# Mutational analysis of a minibinder against a jacalin-type lectin domain

The target is a jacalin-type lectin domain-containing protein from Laurasiatheria, and the sequence shown may be one domain of it. The binding site consists mostly of β-strands, with adjoining loops.

Target sequence: MLLWLTFALLWSPTCWAQQVYGPGGGTYFSTSRDFQNNITGIRVFIGPLGLIKSVQVRYGSSWSEKYGAPGGTLQEIILQQEEHIIGIYGSYRSFLRYLVIYTDRGYSYPFGKDVGNTFIVFPDESDKVLTRVYGHYRPLGITSIGFEWDYPSF

Starting minibinder, 63 residues: VSIDFDNPEKSEVSEESLAGQPKFVLRIILAVLQKELKGKGVSSEQKKMYKKLIKMVKKALKQ

In silico complex, binder last:
């Protein structure tokens, strides 16, 4: 009985589990996905040591609460109408250092400085867009970050 | 498609997943791989993996 369940899980190892990038540790966070509104903006807060401390996500016309460590200098983008985030490039050491947001309008928006170990992420289907951000943080900054992709709201 | 260059075992990339990507995404992935190939401290095993991935992306671009 259990062997069949384990075998089935191994046979379809699609990462519906939450993939994160970075060493992790600390407090979990997740943006509260709004199923009626698409992501329309991103704020990244960068501390004096170049660490990405926290993020906010705009759903529709409203910004989420700040997720992560307090402080840092704000960097913000507001997406154009019908513009969606379709890919991420980032880098980390002990903390998240760099993010680039790619959009379906062909734009890229960098935050921070590209230092450390690199990752890239694109959805498994070209119609999917960024719908949620999650991860972990400690007092100095974000220690891991992950992304949820789904079809956009209309 | 996901690539964690520090944890390659966590990466999710295949010929099938690349073939399903728009060409502009494939060009981004190619540029990142080419940058990583030229990076400092890249081991010979990492170079082999990056060159393999670059060939896969170039093949997908030609489809």
């Amino acid at each position: 009985m259990l062997l069949w369940l384990t075998f089935a899980l191994l046979w379809s190892p699609t990462c519906w589990a939450q993939q994160v990038y970075g060493p992790g540790g600390g407090t979990y966070f997740s943006t509260s996905r709004d199923f009626q509104n698409n992501i329309t903006g991103i704020r990244v807060f960068i501390g004096p040591l170049g660490l990405i401390k926290s993020v906010q996500v705009r759903y529709g016309s409203s910004w989420s609460e700040k997720y992560g460590a307090p402080g840092g200098t704000l960097q913000e983008i507001i997406l154009q109408q019908e513009e969606h985030i379709i890919g991420i490039y980032g880098s980390y050491r002990s903390f998240l250092r760099y993010l680039v947001i790619y959009t379906d309008r062909g734009y890229s928006y960098p935050f921070g400085k590209d230092v450390g170990n690199t990752f890239i992420v694109f959805p498994d289907e070209s119609d999917k867009v960024l719908t949620r951000v999650y991860g972990h943080y400690r007092p100095l900054g974000i220690t891991s970050i992950g992304f949820e992709w789904d079809y956009p709201s209309f | 498609v996901s690539i964690d260059f520090d944890n390659p075992e966590k990466s999710e990339v295949s010929e099938e997943s690349l073939a399903g990507q728009p060409k502009f995404v494939l060009r981004i992935i190619l540029a990142v791989l080419q940058k990583e190939l030229k990076g400092k401290g890249v081991s010979s095993e990492q170079k082999k993996m990056y060159k393999k991935l670059i060939k896969m992306v170039k093949k997908a671009l030609k489809q």

In the starting design, binder Val1, Ile3 and Phe5 form backbone hydrogen bonds with target Phe122, Ile120 and Thr118, respectively. The binder's second helix lies across a largely hydrophobic target surface formed by Ile86, Tyr89, Tyr102, Ile120 and Phe122.

All structures and binding effects described here are computed predictions, not measurements. Each round mutates the parent, meaning the best binder so far, and is compared with it. Residues numbered above 63 always belong to the target.

## 1. Gly20→Lys/Val25→Ala

Binder Gly20, in the first helix, grazes Ser126, while Val25, in the second, rests on Phe122. The double mutant ranks better and becomes the parent. Lys20 only brushes Asp124 and Ser126, Ala25 keeps the Phe122 contact, and binder Glu36 loses its packing against Thr118. Alanine may fit more easily, or lysine may complement the acidic Asp124, but their effects cannot be separated.

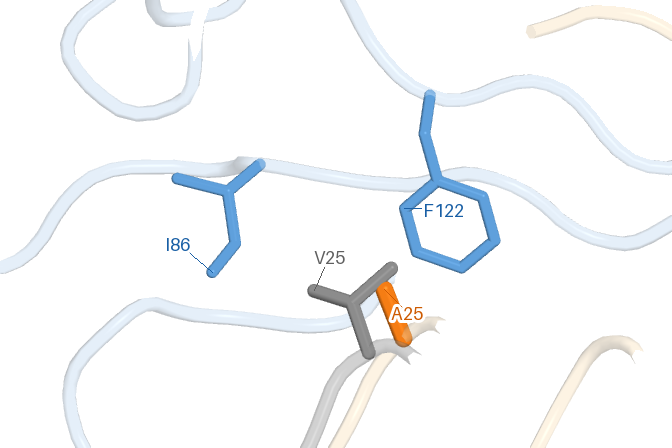
Val25→Ala beside target Ile86 and Phe122, with the old side chain gray, the new one orange and target residues blue. Only one of the repeated predictions is pictured each time, with dashes for its possible hydrogen bonds; the description keeps to bonds found in a majority of the models.

## 2. Ile3→Val/Gln21→Phe

Binder Ile3 both pairs with Ile120 and lies against it, and loop residue Gln21 hydrogen-bonds to the Pro123 backbone. This variant ranks far worse and is discarded. It yields no reliable pose, although a shorter strand side chain and phenylalanine's inability to replace the glutamine hydrogen bond are both plausible causes.

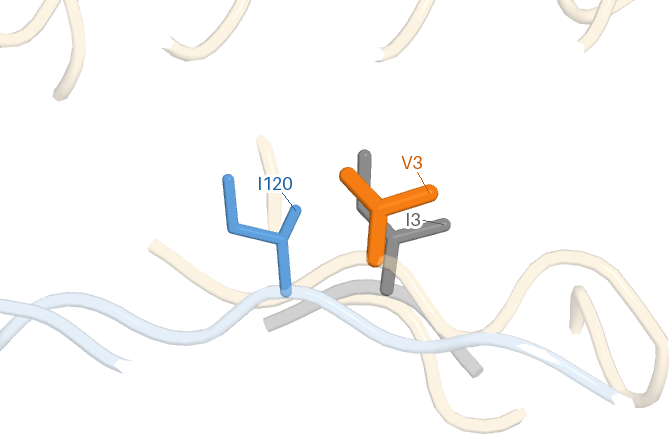
Ile3→Val with target Ile120.

## 3. Asn7→Arg/Ile28→Ala

In the parent, loop residue Asn7 hydrogen-bonds to Tyr92, and helical Ile28 sits against Tyr102 and Phe122. The mutations are predicted to weaken binding greatly and are dropped. The pose shifts: Arg7 only skims Tyr92, Ala28 has no stable contact, and binder Ser2, Phe24 and Val32 lose packing. Losing a hydrophobic anchor, a polar one or both probably unseats the binder.

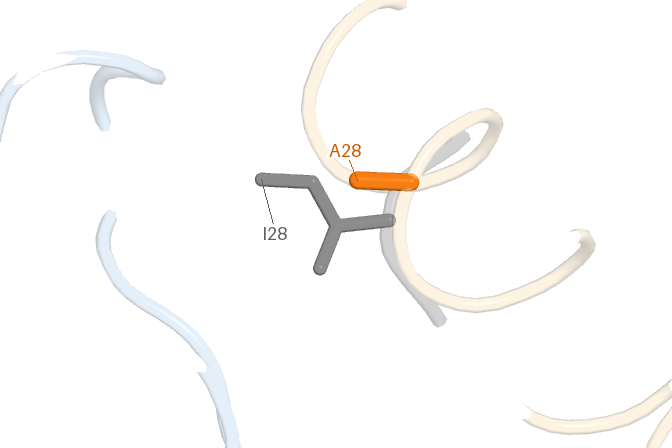
Ile28→Ala, with the old binder superimposed on the new pose and no target residue near enough to draw.

## 4. Val1→Leu

Val1 opens the binder's strand and pairs with the Phe122 backbone. Leucine ranks lower, so valine stays. The hydrogen bond persists, and the contacts do not explain the decline. One possibility is that β-branched valine favors strand geometry more than leucine does.

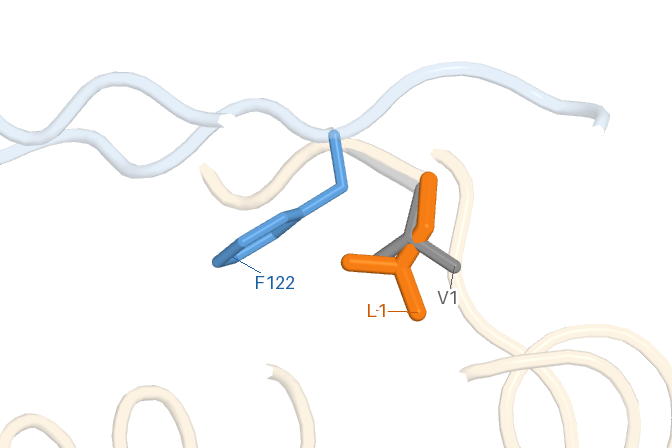
Val1→Leu with target Phe122.

## 5. Ile3→Thr/Ile28→Val

Binder Ile3 meets Ile120 from the strand, while Ile28 meets Tyr102 and Phe122 from the helix. The pair is predicted to be strongly deleterious and is rejected. The binder cannot be placed with confidence. Both replacements keep β-branching but reduce nonpolar surface, suggesting that hydrophobic bulk matters at one or both positions.

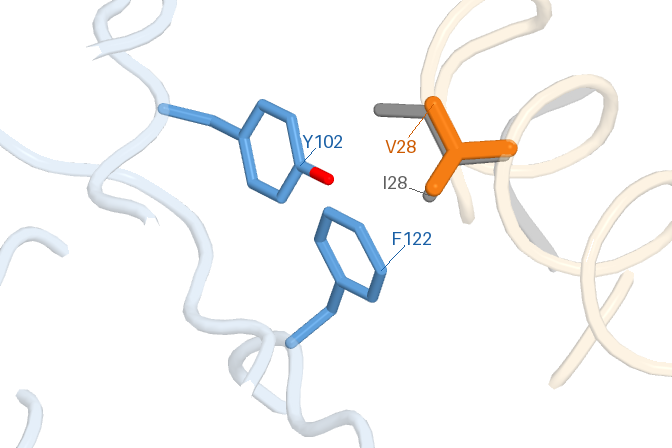
Ile28→Val with target Tyr102 and Phe122, the variant overlaid on the earlier design's pose.

## 6. Val1→Gln/Gln21→Val

The parent's Val1 and Gln21 hydrogen-bond to the backbone of the neighboring residues Phe122 and Pro123. The mutant ranks far lower and is set aside. No dependable pose emerges. Valine cannot make a side-chain hydrogen bond at position 21, and glutamine may suit the strand less well.

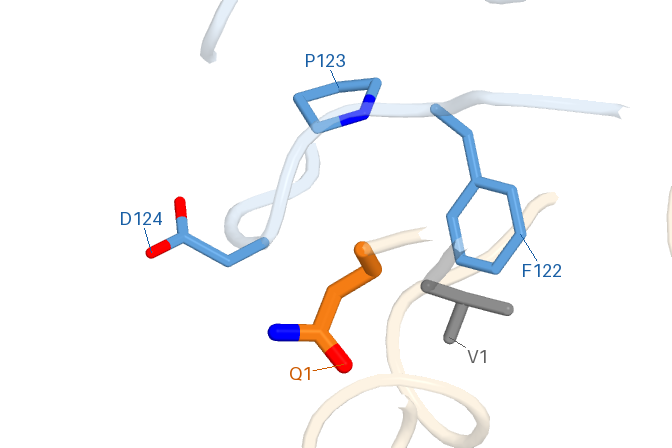
Val1→Gln with target Phe122, Pro123 and Asp124.

## 7. Pro22→Ser

Binder Pro22, in the loop before the second helix, leans on Ser126. Serine is predicted to improve binding and is carried forward. It makes only glancing contact with Ser126, but binder Phe24 now also reaches Tyr102 and Gly106, while Ser2 loses its packing against Val121. Removing the rigid proline may let the start of the helix settle closer to the target.

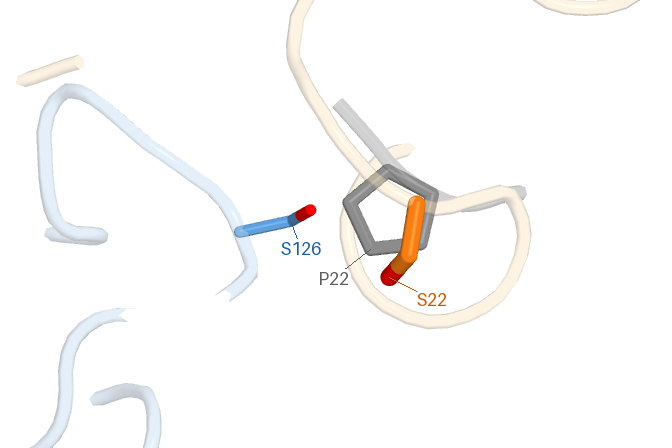
Pro22→Ser with target Ser126.

## 8. Val1→Phe

In the new parent, Val1 still bonds to the Phe122 backbone. Phenylalanine ranks far worse and is not adopted. It keeps that bond and adds packing against Ile120 and Phe122, but binder Ser2 loses the hydrogen bond it makes to target Tyr21 in the parent. The bulky ring may gain its contacts at the expense of strand alignment.

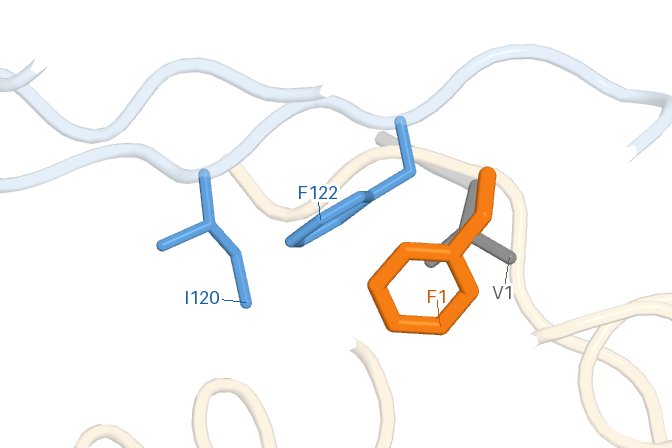
Val1→Phe with target Ile120 and Phe122.

## 9. Val1→Leu

Leucine again replaces binder Val1, the backbone partner of Phe122, now with Ser22 present. The mutation is predicted to impair binding, and the parent stands. Pairing survives and binder Ile29 gains contact with Ile120, so the cost may again lie in strand preference.

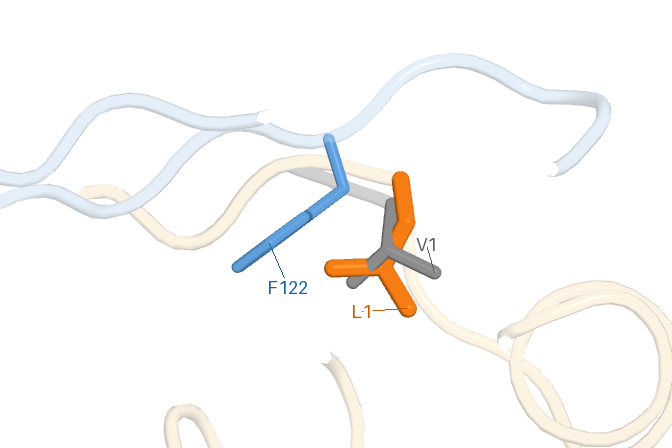
Val1→Leu beside target Phe122.

## 10. Asp6→Met

Binder Asp6, in the loop after the strand, lies against Asn117. The change is predicted to be neutral and is not retained. Methionine keeps that contact, while binder Ser2 trades its hydrogen bond to target Tyr21 for packing against Val121. A negative charge appears dispensable at position 6.

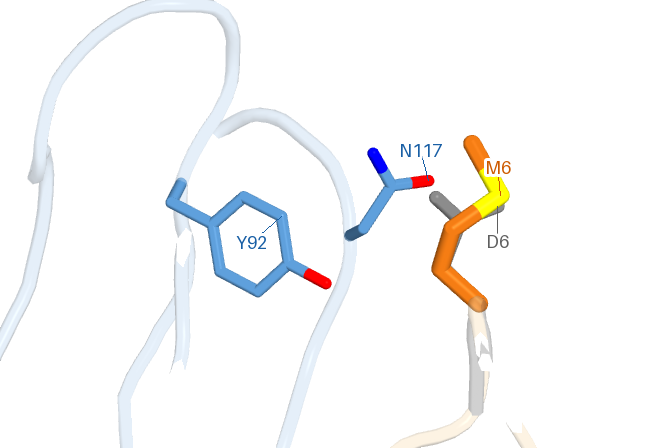
Asp6→Met with target Tyr92 and Asn117.

## 11. Val1→Leu/Val42→Ala

Binder Val1 pairs with Phe122, whereas loop residue Val42 has no persistent target contact. The combination ranks worse and is dropped. Leu1 keeps the pairing, Ala42 stays off the interface, and binder Ser2 and Ile29 gain packing against target Tyr21 and Ile120, respectively. The result resembles that of Val1→Leu alone, suggesting little effect from Ala42.

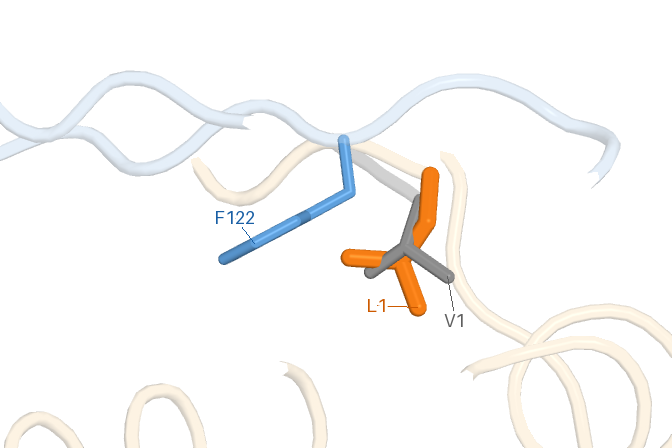
Val1→Leu next to target Phe122.

## 12. Ala25→Met

Ala25 contacts Phe122 from the binder's second helix. Methionine is predicted to weaken binding sharply, so alanine remains. Met25 reaches Ile86, Gly87 and Tyr102 instead. Although binder Val1 gains contacts, Phe24 loses Ile86, Ile28 loses Phe122, and Asp4 loses its hydrogen bond to Tyr92. The long side chain probably crowds its helical neighbors away from their partners.

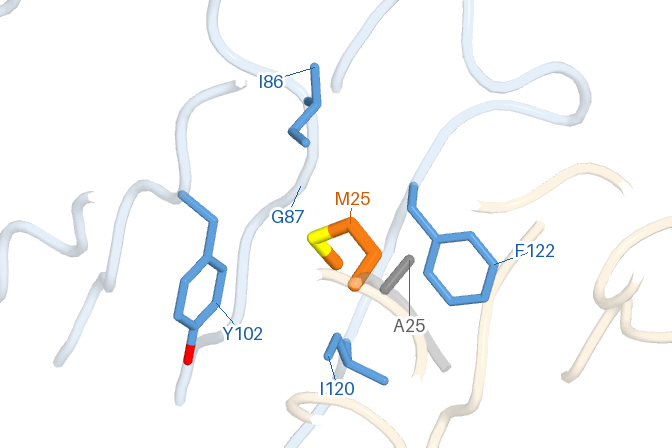
Ala25→Met with target Ile86, Gly87, Tyr102, Ile120 and Phe122.

## 13. Val1→Met

Binder Val1, paired with Phe122, is replaced by an unbranched hydrophobic residue. This design ranks lower, leaving the parent unchanged. The backbone bond holds and binder Ser2 gains contact with Val121. As with leucine, no lost contact accounts for the result, which is consistent with a preference for a compact, β-branched residue.

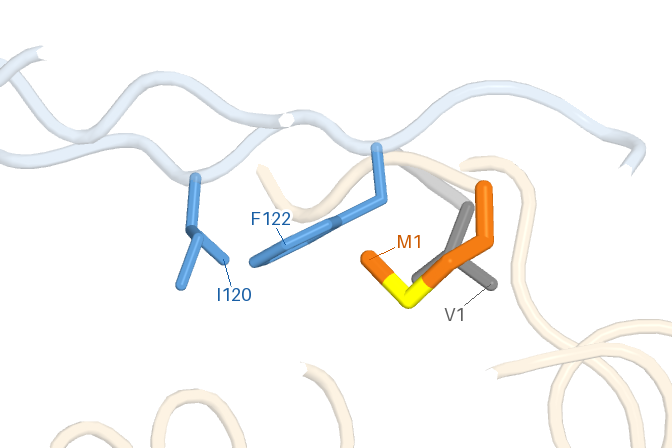
Val1→Met with target Ile120 and Phe122.

## 14. Val1→Leu/Gln21→Leu

Binder Val1 and Gln21 bond to the backbone of Phe122 and Pro123, respectively. Together the mutations are predicted to impair binding severely, and neither is kept. Leu1 stays paired, while Leu21 exchanges the Pro123 bond for packing against Phe122. Binder Lys20 gains a backbone bond with Ser126, but Ser2 loses its bond to target Tyr21. The penalty exceeds that of Val1→Leu alone, suggesting that the glutamine hydrogen bond matters.

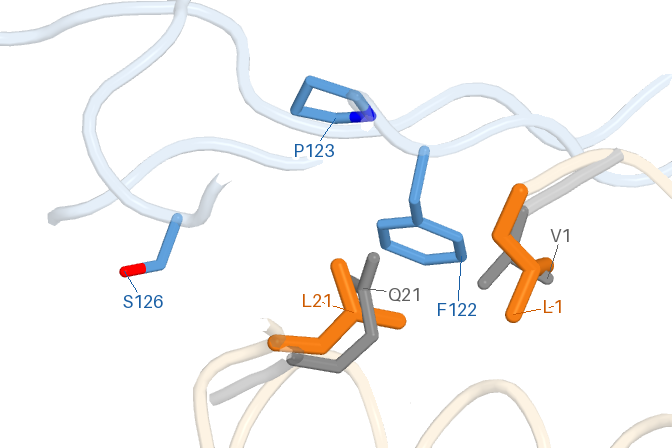
Val1→Leu/Gln21→Leu with target Phe122, Pro123 and Ser126.

## 15. Lys20→Gly/Gln21→Ile

The parent's Lys20 lightly contacts Asp124 and Ser126, beside the bond from Gln21 to Pro123. The variant ranks far lower and is discarded. Gly20 forms a backbone bond with Ser126 and Ile21 lies against Asp124, but the hydrogen bonds to target Pro123 and Tyr21 disappear. A nonpolar residue again seems a poor substitute for glutamine, although removing lysine may contribute.

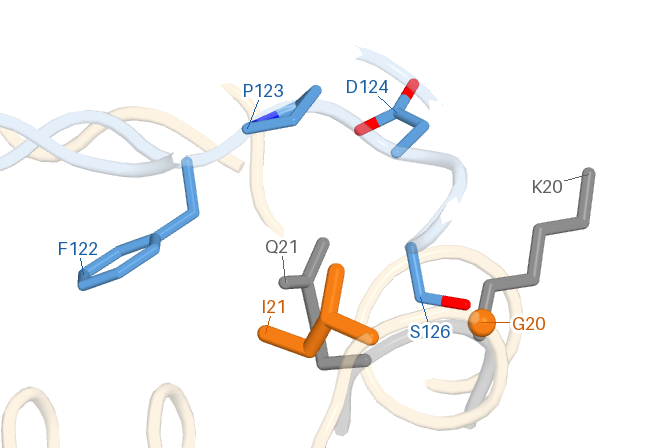
Lys20→Gly/Gln21→Ile with target Phe122, Pro123, Asp124 and Ser126.

## 16. Val1→Leu/Asp4→Ser

On the binder's strand, Val1 pairs with Phe122, and Asp4 contacts target Tyr21 and hydrogen-bonds to Tyr92. The pair is predicted to be deleterious and is rejected. Leu1 stays paired, Ser4 only grazes Thr118 and Phe119, and binder Asp6 bonds to Tyr92 while Asn7 ceases to. That exchange may cushion the loss of Asp4, since Val1→Leu alone fares similarly.

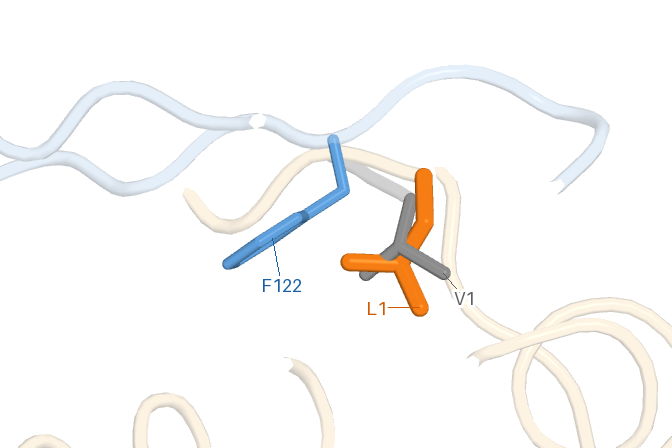
Val1→Leu alongside target Phe122.

## 17. Ile3→Tyr/Phe5→Leu

Binder Ile3 and Phe5 provide both backbone bonds and packing to Ile120 and Thr118, respectively. The mutant ranks far worse, and the parent is retained. Its pose is too uncertain to assign contacts. Tyrosine may be too bulky, or leucine may fail to fill the space left by the aromatic ring.

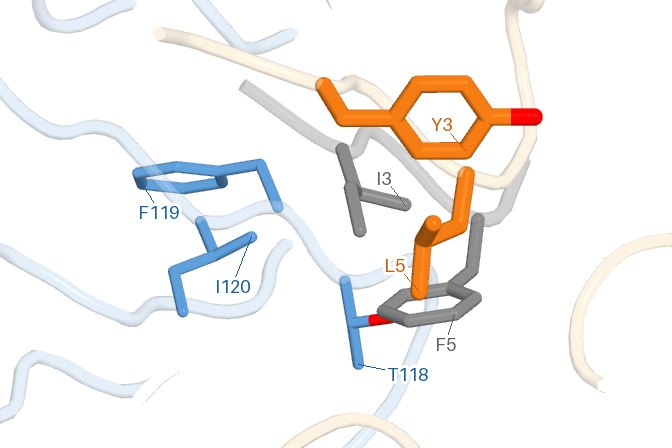
Ile3→Tyr/Phe5→Leu with target Thr118, Phe119 and Ile120.

## 18. Val1→Leu/Ile29→Leu

Both binder residues meet Phe122, Val1 through its backbone and Ile29 through packing from the helix. The mutations are predicted to weaken binding and are not kept. Leu1 stays paired and Leu29 switches to Ile120. Binder Phe5 gains Phe119 and Ile120, but Phe24 loses Tyr102. This repacking apparently fails to offset the cost of Leu1.

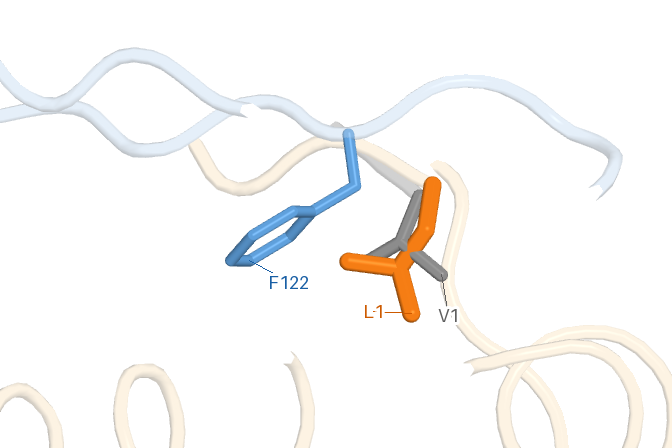
Val1→Leu near target Phe122.

## Final design and interface preferences

The best design comes from round 7 and carries Gly20→Lys/Pro22→Ser/Val25→Ala. It ranks far higher than the starting design, and its interface is predicted with confidence.

Final sequence: VSIDFDNPEKSEVSEESLAKQSKFALRIILAVLQKELKGKGVSSEQKKMYKKLIKMVKKALKQ

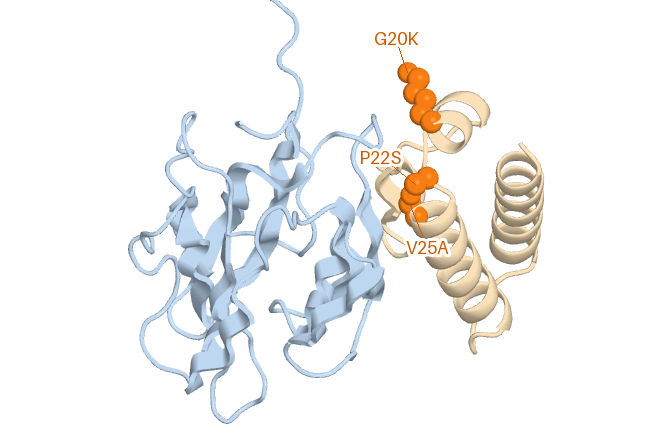
The final complex, with the target pale blue, the binder pale orange and side chains that differ from the start shown as orange spheres.

The predictions favor a binder whose positions 1, 3 and 5 pair with the backbone of target Phe122, Ile120 and Thr118. Compact, β-branched valine is preferred at position 1 over leucine, methionine and especially phenylalanine. Hydrophobic Ile3 and Phe5 appear worth keeping, although neither is mutated alone.

On the binder's second helix, the favored arrangement places large hydrophobic side chains at positions 24, 28 and 29 against Ile86, Tyr102 and Phe122, around a small alanine at position 25. Further along, binder Val32 contacts Tyr89, Lys35 forms a salt bridge with Asp114, and Glu36 hydrogen-bonds to Thr118.

In the binder's loops, the predictions favor serine over proline at position 22 and glutamine at position 21, where it bonds to the Pro123 backbone. Polar Asn7 joins the strand's Asp4 in bonding to Tyr92, while position 6 tolerates methionine. The results argue against bulk at positions 1 and 25 and, on the evidence of double mutants, against nonpolar residues at 21 or smaller ones at 3 and 28. Added contacts alone do not ensure stronger predicted binding.